Designing an antibody Fv against a PAS fold-3 domain-containing protein

The target was a PAS fold-3 domain-containing protein, with the sequence: MNRVLNIRKVGFYCWDITNDRFYLDEICAEFFGISLKQAMQGISIFQMLEKVDIDHRNRVIETALLTLKAASFYDQEYAVRRSDGSILWVRTLGRYLVDEENIPFKRLGTMEEISPPDLRH

The starting Fv, numbered sequentially along each chain, was: VH: EVQLVQSGAEVKKPGSSVKVSCKASGYAFDILTFSWVRQAPGQGLEWMGVIYVVFDYTNYAQKFQGRVTITADESTSTAYMELSSLRSEDTAVYYCARGGGLSVTGLAYWGQGTLVTVSS VL: NFMLTQPHSVSESPGKTVTISCTRSSGNIGDGPVQWYQQRPGSAPTTVIYENTKRPSGVPDRFSGSIDSSSNSASLTISGLKTEDEADYYCQSYDNKSKKTVFGGGTKLTVL

All structures and outcomes described here were computed predictions, plausible but untested by experiment.

The first candidate carried H:L102->H in CDR-H3 (H: and L: mark the antibody's heavy and light chains, and target residues have no prefix). It ranked far lower than the starting design, which remained the template, the best design so far. Leucine had rested against W15, I17 and L68, whereas histidine kept only I17. A polar ring probably suited this hydrophobic patch poorly.

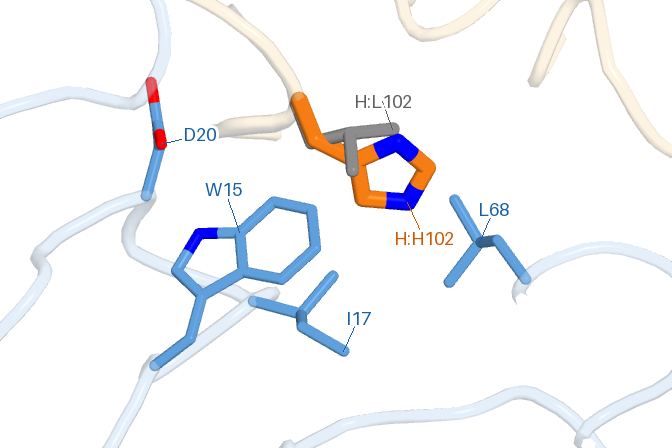
H:L102->H beside W15, I17, D20 and L68, with the old side chain gray, the new one orange and target residues blue. Only one of the repeated predictions is pictured each time, with dashes for its possible hydrogen bonds; the description keeps to bonds found in a majority of the models.

The neighboring change H:G101->V was predicted to be very harmful. Glycine had lain at the edge of contact with D20, I45 and F46, and with valine the antibody could not be placed reliably on the target. A branched side chain may have lacked room or disturbed the loop's shape.

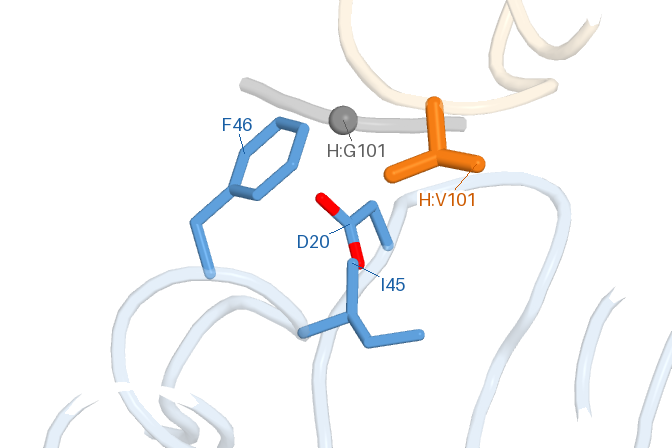
H:G101->V with target residues D20, I45 and F46.

With H:G101->M, predicted affinity was also much lower. Methionine reached I45, but in CDR-H1, H:I31 lost that same residue, while H:A28 and H:L32 lost F46. Even a flexible side chain here apparently displaced existing hydrophobic packing.

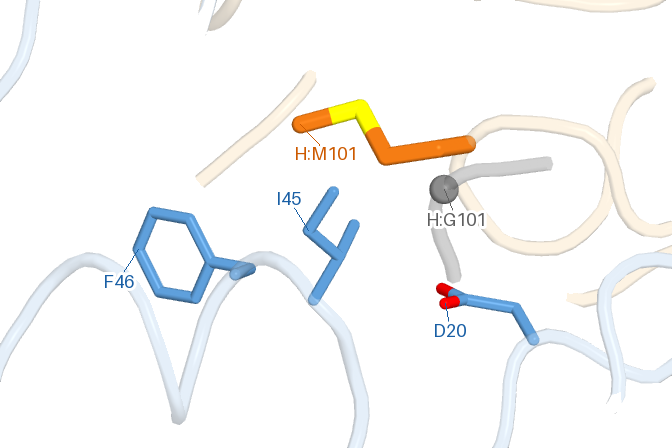
H:G101->M with target residues D20, I45 and F46.

The next candidate, H:D30->G in CDR-H1, ranked higher and became the template. Aspartate had pressed against L65, which glycine only grazed. No new contact explained the gain, which may have come from removing a charge that was costly to bury beside a leucine.

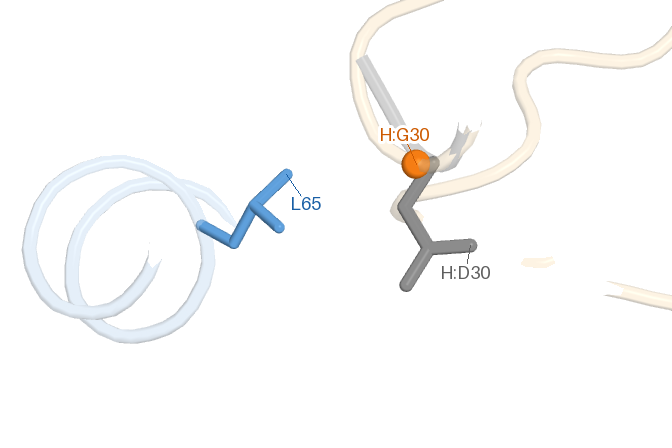
H:D30->G beside target residue L65.

On this template, H:L32->F made the modelled interface deteriorate sharply. Phenylalanine met F46 as leucine had, but H:A28 lost I61 and H:Y57 no longer packed against E101. The larger ring may have shifted the way the antibody sat.

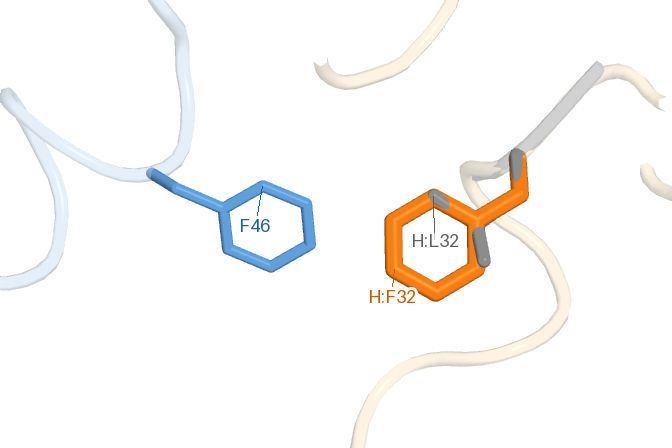
H:L32->F beside target residue F46.

A candidate combining H:I31->V, H:V54->H and H:T105->L ranked far lower. In the template, H:I31 had touched I45, F46 and L65, H:V54 in CDR-H2 had met L65 and L68, and H:T105 in CDR-H3 had lain against T18 and hydrogen-bonded to N19. The candidate had no dependable binding arrangement. Reduced hydrophobic packing or the missing hydroxyl could have contributed, but no single change could be blamed.

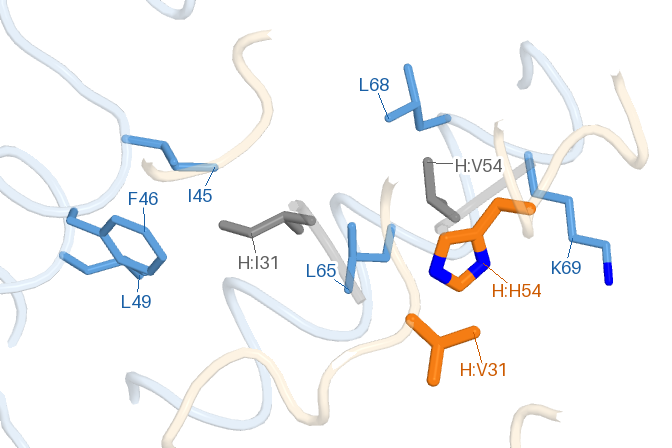
H:V54->H and H:I31->V among I45, F46, L49, L65, L68 and K69.

In CDR-H2, H:Y57->T was expected to hurt greatly. Tyrosine had hydrogen-bonded to E101 and packed against both E101 and I103, while threonine made no lasting contact. Although it also has a hydroxyl, threonine was probably too short to span the gap.

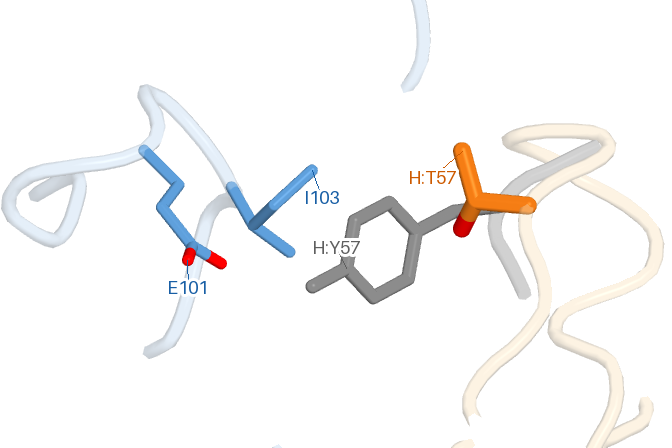
H:Y57->T with target residues E101 and I103.

With H:L102->M, predicted affinity was higher, and this candidate became the template. Methionine preserved leucine's contacts with W15, I17 and L68, and added packing and a backbone hydrogen bond to D20. Elsewhere, L:K54 gained a hydrogen bond to the backbone of Q41. Unlike histidine, methionine offered a flexible nonpolar chain, which plausibly filled the patch while letting the loop settle against D20.

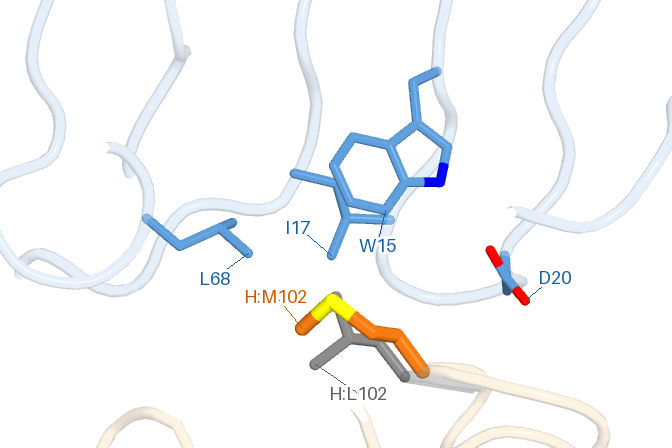
H:L102->M among W15, I17, D20 and L68.

The CDR-L1 change L:P33->Y was predicted to be harmless but brought no gain, so the template stood. Tyrosine lay against N19, which proline had only brushed, while the bond between L:K54 and Q41 disappeared. These effects may have cancelled, or both may have been minor.

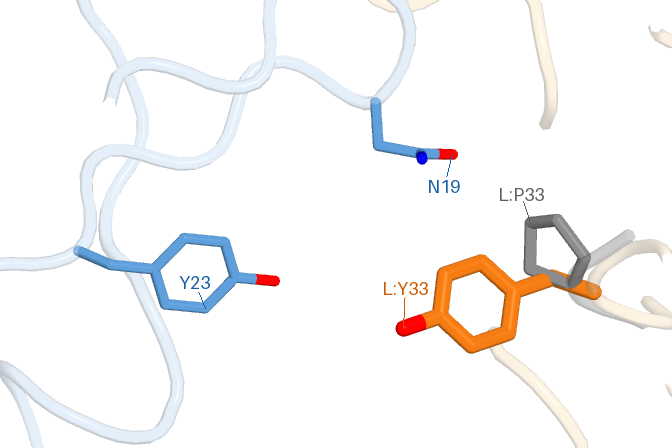
L:P33->Y with target residues N19 and Y23.

In CDR-L3, L:N96->Y left predicted affinity about the same and was not adopted. Asparagine had scarcely reached T18, whereas tyrosine packed against it and hydrogen-bonded to N19. The bond from L:K54 to Q41 was again lost, and the extra local contact gave no net advantage.

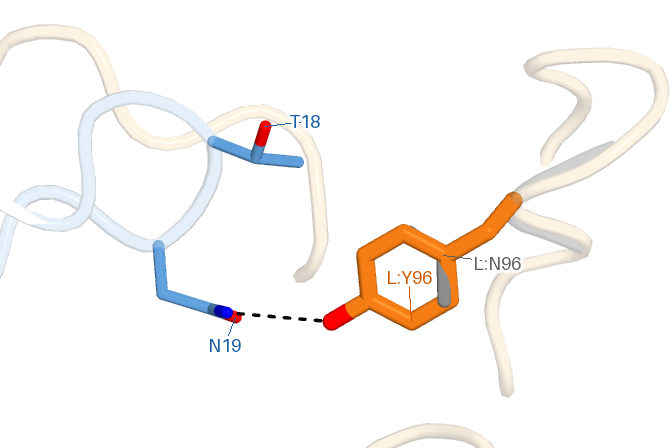
L:N96->Y with target residues T18 and N19.

When H:F55->L, H:G100->E and H:G101->N were made together, the modelled interface deteriorated severely. In CDR-H2, leucine kept phenylalanine's contacts with L68 and I103 but lost P104. In CDR-H3, glutamate only brushed D20, while asparagine hydrogen-bonded to D20 and packed against it, I45 and F46. L:Y94 also gained T18. However, CDR-H1 loosened, with H:Y27 losing R57, H:A28 losing I61 and H:L32 losing F46. This resembled the effect of methionine at H:101 and suggested crowding there, although the combination did not isolate a cause.

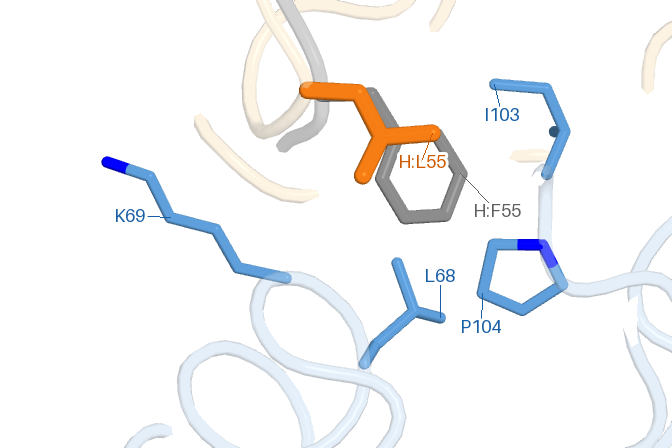
H:F55->L among L68, K69, I103 and P104.

The CDR-H3 candidate H:V104->I ranked level with the template and was set aside. Both residues packed against T18 and formed a backbone-to-backbone hydrogen bond with it, an interaction that would not need isoleucine's extra carbon. A new contact between H:Y52 and I103 brought no evident benefit.

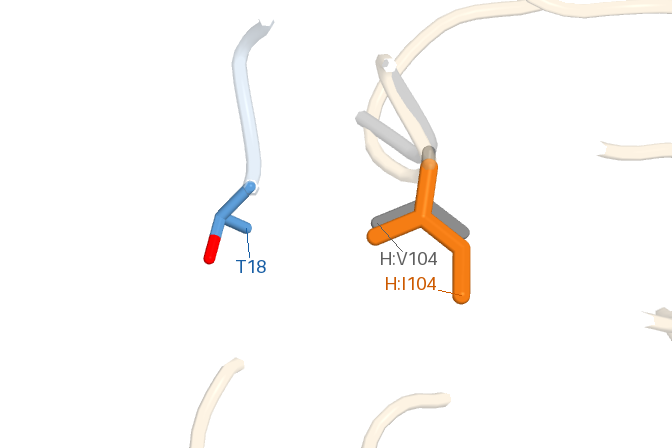
H:V104->I beside target residue T18.

Next to it, H:S103->G was predicted to be neutral and was not kept. Serine's packing against N19 gave way to glancing contacts from I17 through D20. H:M102 lost its hold on D20, but H:G101 took over the backbone hydrogen bond and H:I31 gained F46. The loop seemed able to engage D20 in more than one way.

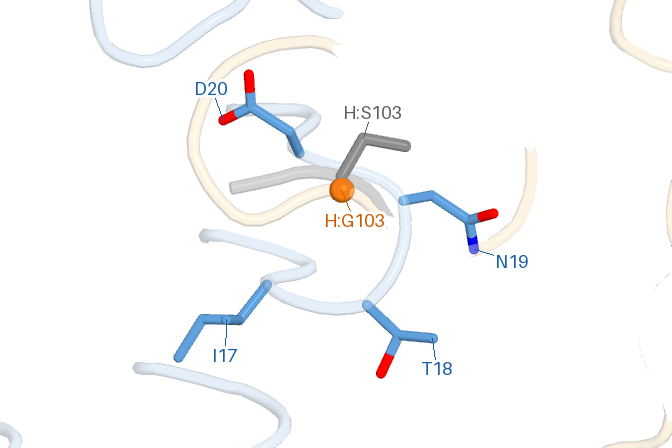
H:S103->G alongside I17, T18, N19 and D20.

The change H:F55->Y was expected neither to help nor to hurt, leaving the template in place. Tyrosine retained the contacts with L68, I103 and P104 and added K69. The shared aromatic ring probably supplied the useful packing.

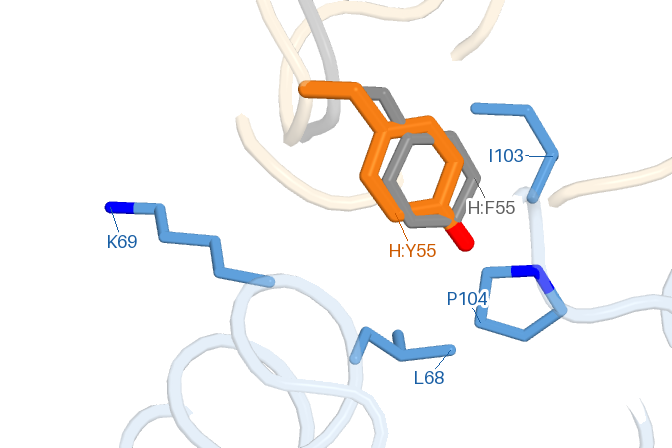
H:F55->Y among L68, K69, I103 and P104.

In CDR-L2, L:K54->N ranked about the same and was not carried forward. Lysine had bonded to the backbone of Q41 but also sat near the positively charged R21, and asparagine made no persistent contact. Relief of the repulsion may have balanced the lost bond.

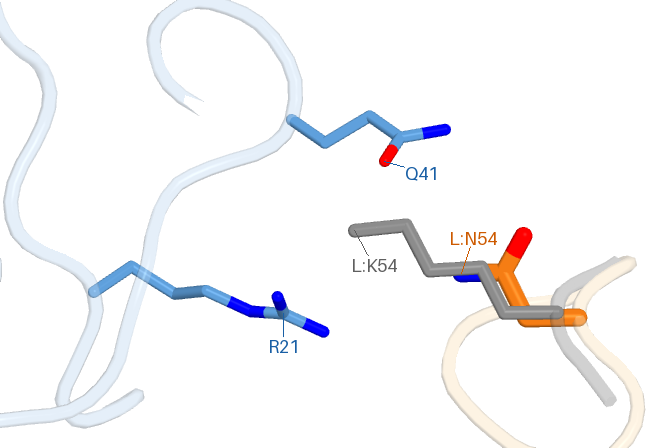
L:K54->N with target residues R21 and Q41.

With H:Y52->R, H:G100->E and L:N96->Y together, the modelled interface improved, and all three entered the template. In CDR-H2, arginine lightly touched I17, T18 and I103, where tyrosine had made no consistent contact. Glutamate kept glycine's marginal approach to D20 and S44, though not F46. L:Y96 again packed against T18 and hydrogen-bonded to N19, and H:I31 gained F46. Since L:N96->Y alone had been neutral, the gain presumably needed at least one heavy-chain change, but their faint contacts did not reveal which. The result also showed that glutamate at H:100 could be tolerated.

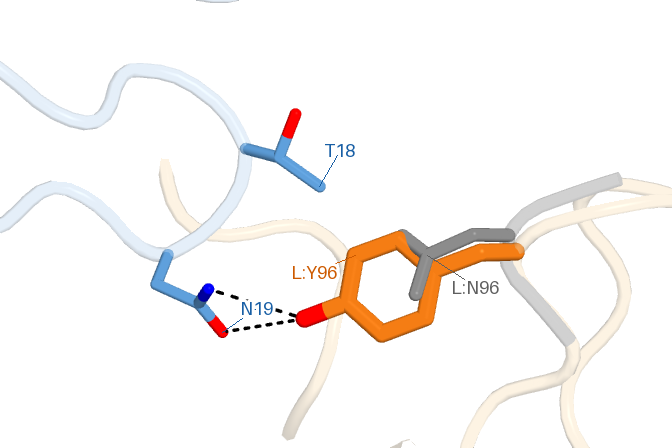
L:N96->Y in the combined candidate, with T18 and N19.

On that template, L:K54->R left predicted affinity essentially unchanged and was not retained. Arginine added packing against Q41 but, like lysine, held a positive charge near R21. Together with the asparagine result, this suggested a position of little net influence.

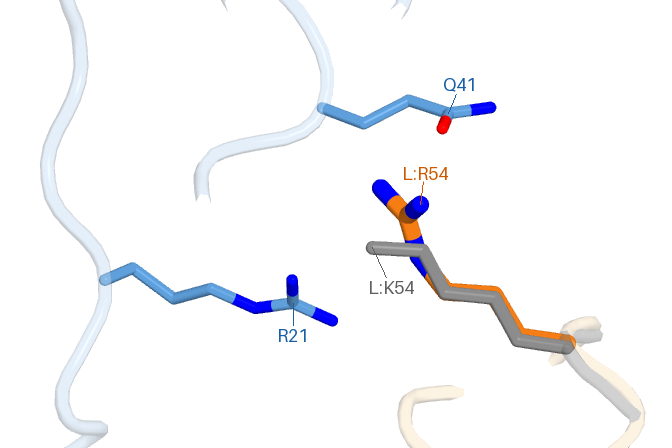
L:K54->R with target residues R21 and Q41.

The best design carried H:D30->G, H:Y52->R, H:G100->E, H:L102->M and L:N96->Y. It ranked far higher than the start, and its interface was predicted with confidence. Its sequence was: VH: EVQLVQSGAEVKKPGSSVKVSCKASGYAFGILTFSWVRQAPGQGLEWMGVIRVVFDYTNYAQKFQGRVTITADESTSTAYMELSSLRSEDTAVYYCARGEGMSVTGLAYWGQGTLVTVSS VL: NFMLTQPHSVSESPGKTVTISCTRSSGNIGDGPVQWYQQRPGSAPTTVIYENTKRPSGVPDRFSGSIDSSSNSASLTISGLKTEDEADYYCQSYDYKSKKTVFGGGTKLTVL

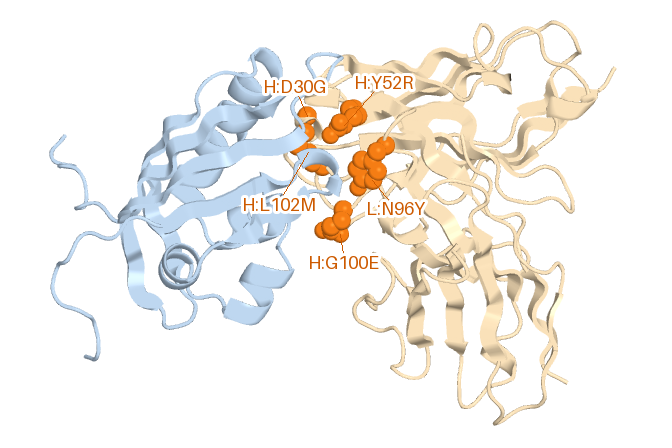
The whole final complex, with the target pale blue, the antibody pale orange and side chains that differ from the start as orange spheres.

Overall, the predictions favored closely fitted hydrophobic packing by the heavy chain. H:Y27, H:A28, H:I31 and H:L32 covered the helical surface around I45, F46 and I61, with glycine preferred to aspartate at H:30 near L65. H:V54 met L65, L68 and K69, and either phenylalanine or tyrosine served at H:55 against L68, I103 and P104. H:57 favored tyrosine's reach to E101 and I103, while H:102 favored a nonpolar chain against W15, I17 and L68, with methionine the best tried.

Polar interactions completed the modelled interface. The backbone of H:V104 bonded to T18, and H:T105 and L:Y96 bonded to N19. Salt bridges, never varied, joined L:E51 to R21 and L:K99 to D99 and E101. H:R52, H:E100 and L:Y96 were supported only as a group, and the changes tried at H:103, H:104, L:33 and L:54 mattered little. The predictions argued most clearly against replacing glycine at H:101, enlarging H:32 to an aromatic ring, shortening H:57 or placing a polar ring at H:102.